Engineer: The target is a butirosin biosynthesis protein H N-terminal domain-containing protein from Enterobacterales, possibly just one domain of it: MTDILYSYEQQLYDRRFMNCAERHAIVFLKERRSEVDWLFYRALVSTDEIWAQIIQQKKPKYNFVSGCFSTQDFAALGIACHELRSDRYAAVKTDVDKLIHQQGFVLISGSVFYFDHCPEFRKKHLHHLVVLCGVDEGGQRYDMVDDNMASVMCRYQYNTRQVADFYENNGDRLVRYFTLDSFDVVQSRDYFKSAFSVYLKNFQDSQRFFTDIIPFLENAFETMDNKLHLLHDSFSVLSGSRHLFSHYLSSLQYKSDWVNDARELGKAAFVLKSLMVKAGITKRIDIDDIATRIEQLRQNEQALLQKLTAIL

The starting design is a 71-residue minibinder: MSKADEAVAEIKKFLESFKGSDADYRKLAKLQKKLRKAVKAEGREDEIGFILTLLLMIIGLPKEILEVESD

The two are predicted to dock like this:
Amino acid sequence: MTDILYSYEQQLYDRRFMNCAERHAIVFLKERRSEVDWLFYRALVSTDEIWAQIIQQKKPKYNFVSGCFSTQDFAALGIACHELRSDRYAAVKTDVDKLIHQQGFVLISGSVFYFDHCPEFRKKHLHHLVVLCGVDEGGQRYDMVDDNMASVMCRYQYNTRQVADFYENNGDRLVRYFTLDSFDVVQSRDYFKSAFSVYLKNFQDSQRFFTDIIPFLENAFETMDNKLHLLHDSFSVLSGSRHLFSHYLSSLQYKSDWVNDARELGKAAFVLKSLMVKAGITKRIDIDDIATRIEQLRQNEQALLQKLTAIL
Amino acid sequence: MSKADEAVAEIKKFLESFKGSDADYRKLAKLQKKLRKAVKAEGREDEIGFILTLLLMIIGLPKEILEVESD
Repeated sequence: MTDILYSYEQQLYDRRFMNCAERHAIVFLKERRSEVDWLFYRALVSTDEIWAQIIQQKKPKYNFVSGCFSTQDFAALGIACHELRSDRYAAVKTDVDKLIHQQGFVLISGSVFYFDHCPEFRKKHLHHLVVLCGVDEGGQRYDMVDDNMASVMCRYQYNTRQVADFYENNGDRLVRYFTLDSFDVVQSRDYFKSAFSVYLKNFQDSQRFFTDIIPFLENAFETMDNKLHLLHDSFSVLSGSRHLFSHYLSSLQYKSDWVNDARELGKAAFVLKSLMVKAGITKRIDIDDIATRIEQLRQNEQALLQKLTAIL
Repeated sequence: MSKADEAVAEIKKFLESFKGSDADYRKLAKLQKKLRKAVKAEGREDEIGFILTLLLMIIGLPKEILEVESD
């Protein structure tokens, strides 16, 4: 299958923080409503929350719960999320085709076993969610968007039988779509500035994440490979969190040094993420270097949080 | 020793000095591309493919295209 590039805002396609359903939806919603960047005030997750979900609860990164994308926040943008489910694709096909014409796209879940653009094609059943954004006059062929092996969104075409096989061979059997109503942009902007102020006023972070990493690496009850994997995922979430939060700050024209500070936090966390993978490959870890980088990251995080109190 | 084995050894040696600079990321991307070509030419994707995935995790080309679980 030849990869034909899809044109999209690549900075929003963030796999560090969002799962596939979230990032596919955001990319397509941004094309229709540019204010979706305002949702990312909730991307500023506490490091206590990262520690609790990833290190303590051992959640896979794609199950991390950030609080982003709430029904209430979508409603402030005039957006509502809807779901259809059926055992058979034929039972939802008429609705899917109509929704593609009316709303421009739907999200559909299934097994990548049936798609030849996927490495799992005819080898492995894995759950995935893709975008259907076009259907021909006869209802026989779909335009699909999904990322390729390099995590770049591409356009593919599949016939109805292939889409039905994909949809019917997983447990979710989900169609998800969005309706976009008119909304008051001024009222929405005021909502998101207020919601951010309320969120920040209640923001609590002990920062024990930063102090507990070295003891965590040194404990005897988990394998080093498992520790490095959990820390990789933790720094990945932190990196994507601060990157997407910088989009919120920029989109509502907060101070440029706040935007830059958030971006630099994201970059520093990204390097720490990379160093966890390096340690796993080389079978060596420079604890003193890691500790130094973690303390600098903690200090820079605290400095940004202090600057942000000016909005209170 | 095959070209793929040489490329893996070269990458592991470079990682000893990797510190996360922009130049380090660019060099690692070049080494990863060299390994990918050698692995494909030798038909060893199943044997060596996991290290290609790990390198994508470092470089920031998202390896998450391989992590398709539930939404």

Where does it sit?

Analyst: Mainly along the target helix carrying Phe270, Ser274, Val277, Lys278 and Ile281, and it also reaches a target loop at Ala150. All structures and binding effects here are computed predictions, with no experimental measurement behind them.

Engineer: Each round is compared with the parent sequence, the best design so far. What does the binder replacement D71S do?

Analyst: Asp71 ends the binder chain and has no stable contact with the target. The replacement is predicted to be harmless but brings no gain, so the parent stays. The pose shifts, and Ser71 is just as unengaged, suggesting that this charge matters little.

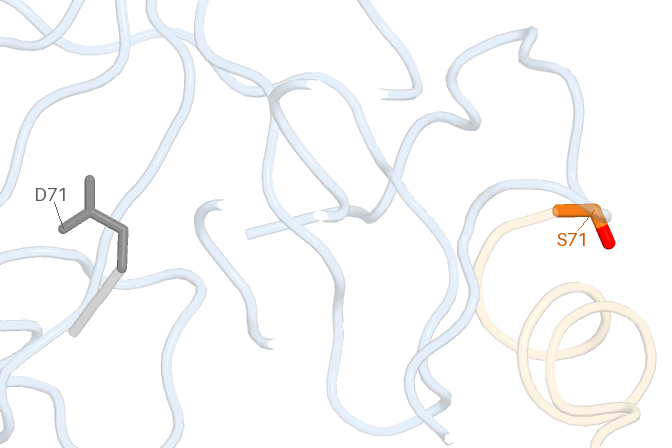
D71S, with the old binder laid onto the new pose, the old side chain gray and the new one orange; target residues, blue in close-ups, are too distant to appear. Each close-up shows one of several predicted models, with close polar atoms joined by dashes; the text follows the consensus of the predictions, so the two can differ.

Engineer: What about Y25L, in helix 2?

Analyst: Tyr25 rests against the target's Phe270 and Ser274 and hydrogen-bonds to that serine. The variant underperforms badly in silico and is dropped. Leu25 keeps only Phe270, and the binder shifts, gaining contacts elsewhere while its Leu54 leaves target Val277. Leucine is shorter and has no hydroxyl, which probably costs it the link to Ser274.

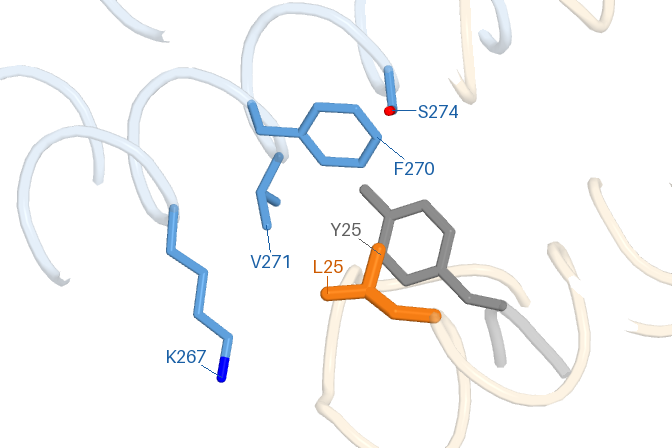
Y25L, with target Lys267, Phe270, Val271 and Ser274.

Engineer: And L66I, in helix 4?

Analyst: Leu66 has no lasting target partner in this parent. The predicted effect is neutral, and leucine stays. Ile66 finds no partner either, so the different branching seems unimportant here.

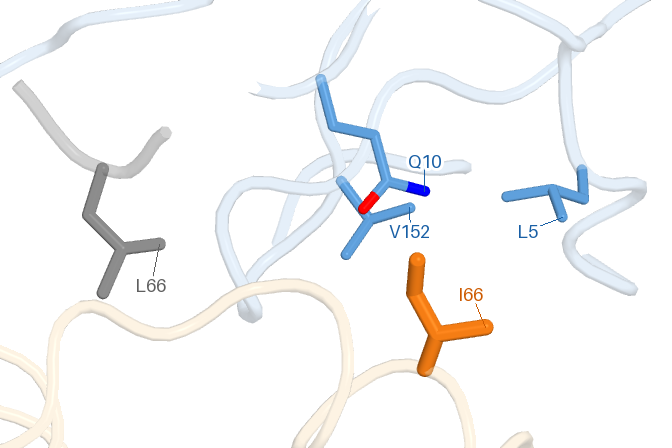
L66I near target Leu5, Gln10 and Val152, with the old binder laid onto the new pose.

Engineer: How about S70Y and D71Y together?

Analyst: Ser70 and Asp71 form the binder's tail, and neither holds on to the target. Predicted affinity is about the same, so the parent is retained. Although the pose moves, neither tyrosine settles against the target, perhaps because the tail is flexible.

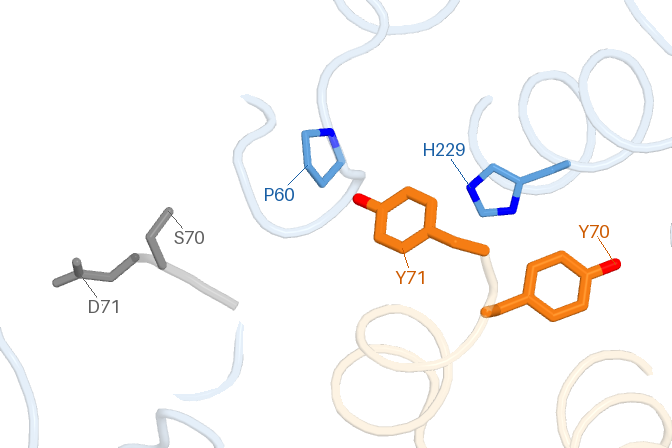
S70Y and D71Y near target Pro60 and His229, with the old binder laid onto the new pose.

Engineer: What happens with E16D, in helix 1?

Analyst: Glu16 touches target Thr282 and forms a salt bridge with target Arg284. Shortening it is predicted to be harmless, though the replacement is not adopted. In a shifted pose, Asp16 keeps the salt bridge and loses Thr282, a contact that appears dispensable.

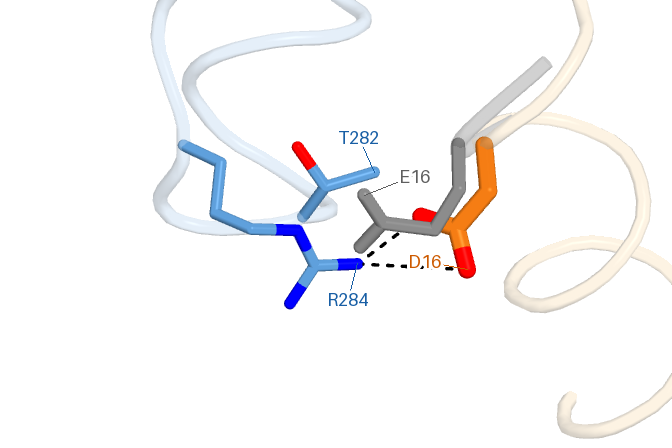
E16D, with target Thr282 and Arg284.

Engineer: And Q32T, in helix 2?

Analyst: Gln32 makes no persistent contact with the target. The variant outperforms the parent in silico and takes its place. Thr32 makes none either, but the pose shifts and binder Pro62 now meets target Ala150 and Val152. The benefit may be indirect; contacts at position 32 do not explain it.

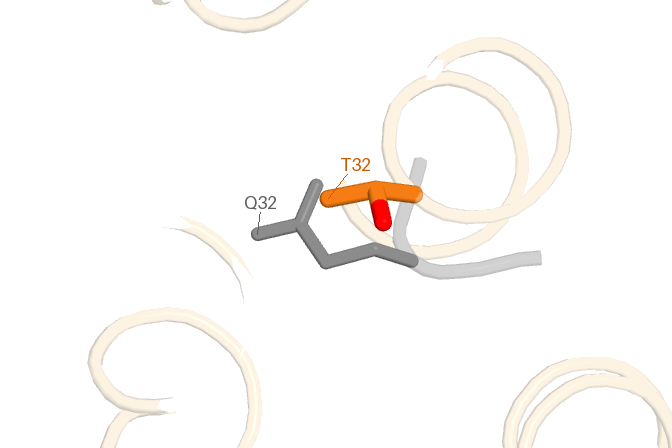
Q32T, with no target residue close enough to draw.

Engineer: With Thr32 in place, what does F18L do?

Analyst: Phe18, in a binder loop, lies against target Ser274, Leu275 and Lys278, with a backbone hydrogen bond to that lysine. The predicted effect is strongly negative, so Phe18 stays. The variant cannot be placed reliably on the target, leaving its contacts unknown. The broad aromatic ring plausibly provides an anchor that the smaller leucine cannot.

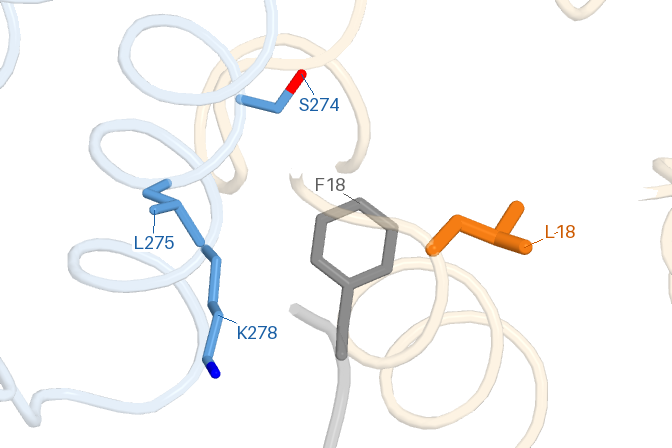
F18L laid onto the parent's pose, with target Ser274, Leu275 and Lys278.

Engineer: How does Y25L fare on this parent?

Analyst: Tyr25 still touches target Phe270 and Ser274, hydrogen bond included. The replacement is again expected to reduce affinity sharply and is discarded. Leu25 reaches only Phe270. The shifted binder gains some packing, but its losses include Met57 against target Val277 and Ile58's backbone hydrogen bond to target Ser274. Both rounds suggest that tyrosine helps seat the binder on this helix.

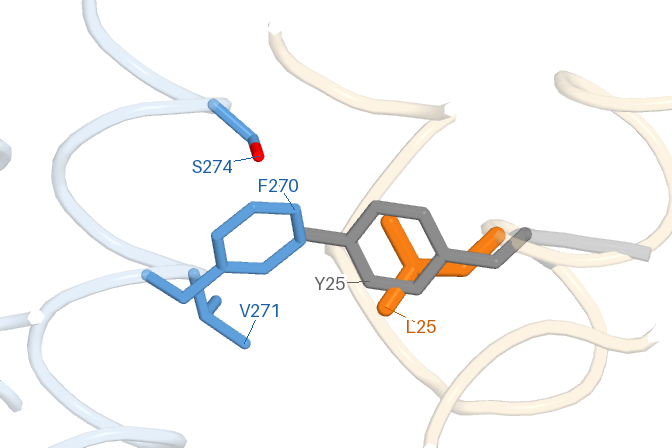
Y25L in the Thr32 background, with target Phe270, Val271 and Ser274.

Engineer: What about E69F, in helix 4?

Analyst: Glu69 touches target Thr2. This replacement is predicted to be helpful and joins the parent sequence. Phe69 lies against target Met149 and Ala150, a nonpolar patch that probably suits a ring better than a carboxylate. Binder Ile58 also gains contacts with target Lys273 and Lys278, and binder Leu61 with target Phe270, while binder Pro62 leaves target Ala150 and Val152.

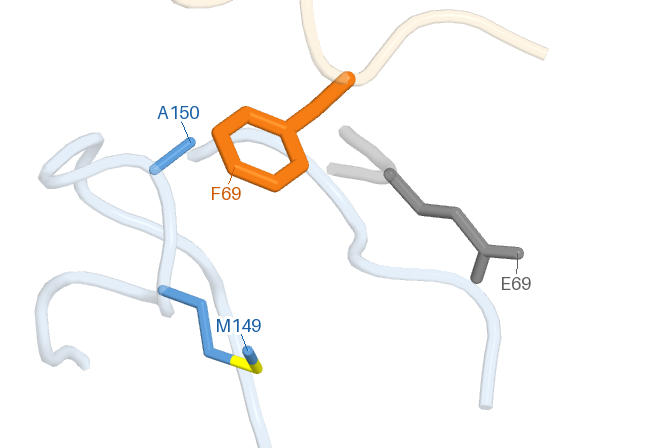
E69F beside target Met149 and Ala150, with the old binder laid onto the new pose.

Engineer: And T32N?

Analyst: Thr32 still has no steady partner on the target. In silico, the variant underperforms by a wide margin, and threonine stays. Asn32 has no partner either, yet binder Leu54 loses target Val277, and binder Ile58 loses packing against target Ser274 and Lys278, despite gains elsewhere. Position 32 may influence how the binder's helices sit, but direct contacts do not explain the preference for threonine over both amides.

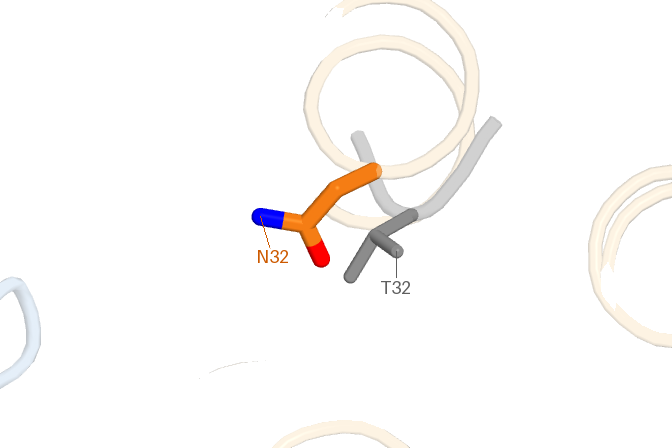
T32N, with no target residue within drawing range.

Engineer: What comes of L15N with F69I?

Analyst: Leu15, in helix 1, touches target Ile281 and makes a backbone hydrogen bond to target Lys278; Phe69 covers target Met149 and Ala150. The pair is predicted to be very harmful and is rejected. No dependable pose emerges. A polar group facing Ile281 could be responsible, as could the missing ring, and this round cannot separate them.

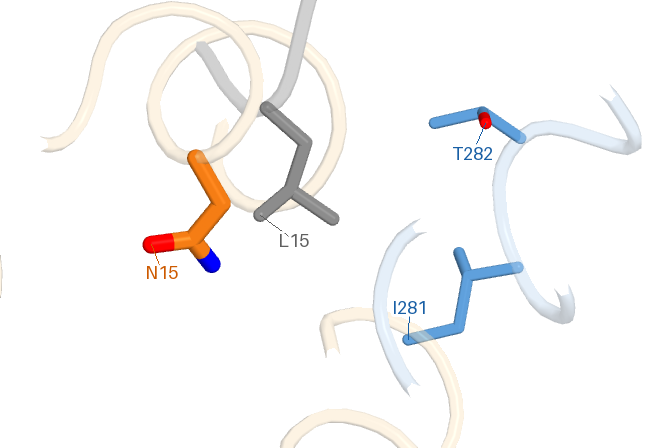
L15N from the double variant, laid onto the parent's pose, with target Ile281 and Thr282.

Engineer: What comes of I48F with L61K?

Analyst: Ile48, in helix 3, has no stable target contact, while Leu61, in the following loop, touches target Phe270. Together the replacements are expected to enhance affinity, and both are carried forward. Phe48 remains off the interface, and Lys61 still meets Phe270, presumably through its hydrocarbon stem. These contacts leave the gain unexplained, and neither replacement can be credited alone.

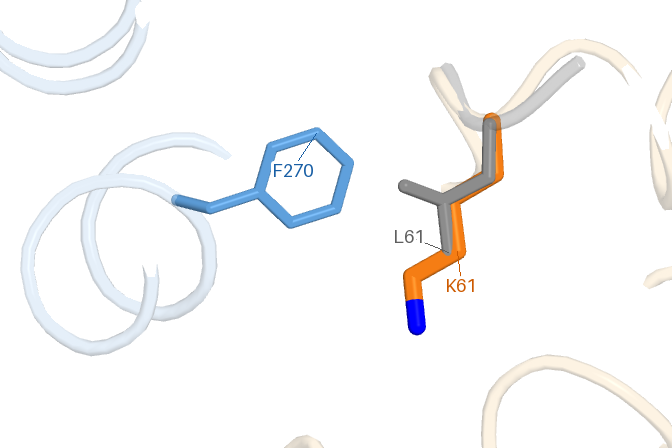
L61K, with target Phe270.

Engineer: How about L54K and I58F, both in helix 3?

Analyst: Leu54 sits against target Val277 and Ile281. Ile58 touches target Ser274, Val277 and Lys278, with backbone hydrogen bonds to Lys273 and Ser274. The predicted effect is negative, so the parent stands. Both new residues keep their packing partners, but the bond to Lys273 goes, and binder Phe18 loses target Ser274 and Lys278. The larger ring may crowd Phe18, or the charge may suit the nonpolar patch poorly; either replacement could be at fault.

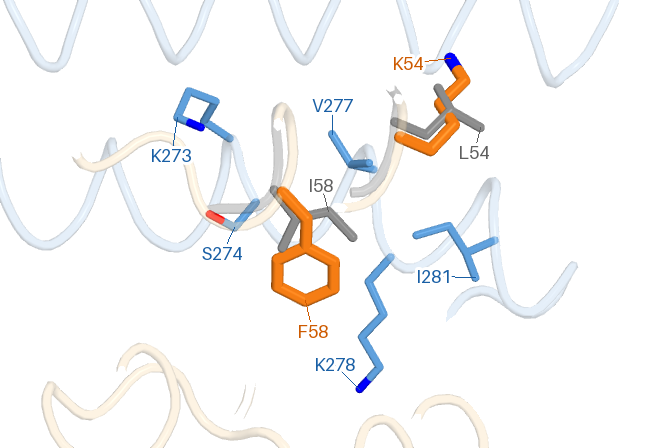
L54K and I58F, with target Lys273, Ser274, Val277, Lys278 and Ile281.

Engineer: And I59V, in the same helix?

Analyst: Ile59 only grazes target Phe270. Trimming it is predicted to be harmful, and isoleucine is kept. Val59 brushes the same ring, but binder Ile58 loses its backbone hydrogen bonds to target Lys273 and Ser274, and binder Ile65 takes over from Leu66 against target Val152. Ile59 may help hold its neighbour in position.

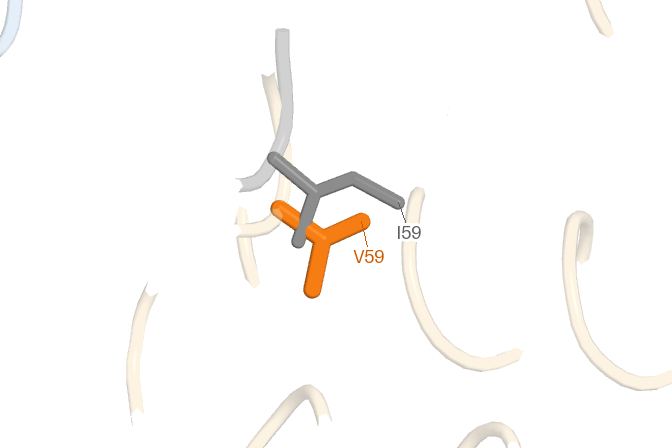
I59V, with no target residue near enough to show.

Engineer: What does E16K do?

Analyst: In this parent, Glu16 has just its salt bridge to target Arg284. The variant performs about equally in silico, leaving the parent unchanged. Lys16 puts a positive charge near the arginine without an evident penalty. Since aspartate is also tolerated, the salt bridge probably contributes little, perhaps because water screens it.

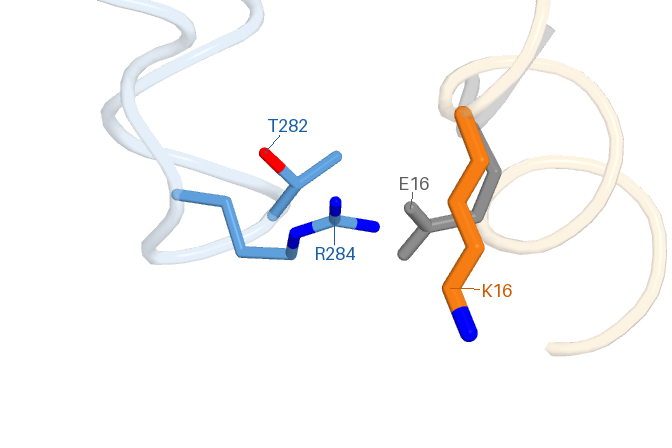
E16K, with target Thr282 and Arg284.

Engineer: Which design is best overall?

Analyst: The one carrying Q32T, I48F, L61K and E69F. It far outperforms the starting design in silico, and its interface is predicted with confidence: MSKADEAVAEIKKFLESFKGSDADYRKLAKLTKKLRKAVKAEGREDEFGFILTLLLMIIGKPKEILEVFSD

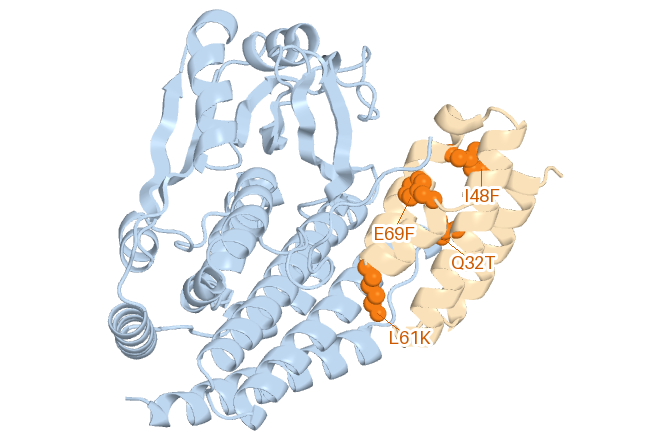
The final complex, with the target pale blue, the binder pale orange and the side chains that differ from the start as orange spheres.

Engineer: So what does this target want from a binder?

Analyst: The predictions favor a largely nonpolar face along the target helix from Phe270 to Ile281. The clearest preferences are the binder's aromatic Phe18, against target Ser274, Leu275 and Lys278, and its Tyr25, which combines packing with a hydrogen bond to target Ser274. The binder's aliphatic Leu15, Leu54, Met57 and Ile58 cover the surface around target Val277 and Ile281, although no round isolates their contributions.

They also favor a ring at binder position 69, facing the target loop at Ala150, and Phe48 with Lys61 as a pair. Binder Thr32 and Ile59 are preferred despite little or no direct contact, so a position off the interface is not automatically free to vary.

The replacements to avoid, by these predictions, are leucine at 18 or 25, asparagine at 32, valine at 59, and the pairs L15N with F69I and L54K with I58F. Those tried at binder positions 16, 66, 70 and 71 make little predicted difference. Preserving the close fit along the target helix appears to matter more than pairing a charge with its Arg284.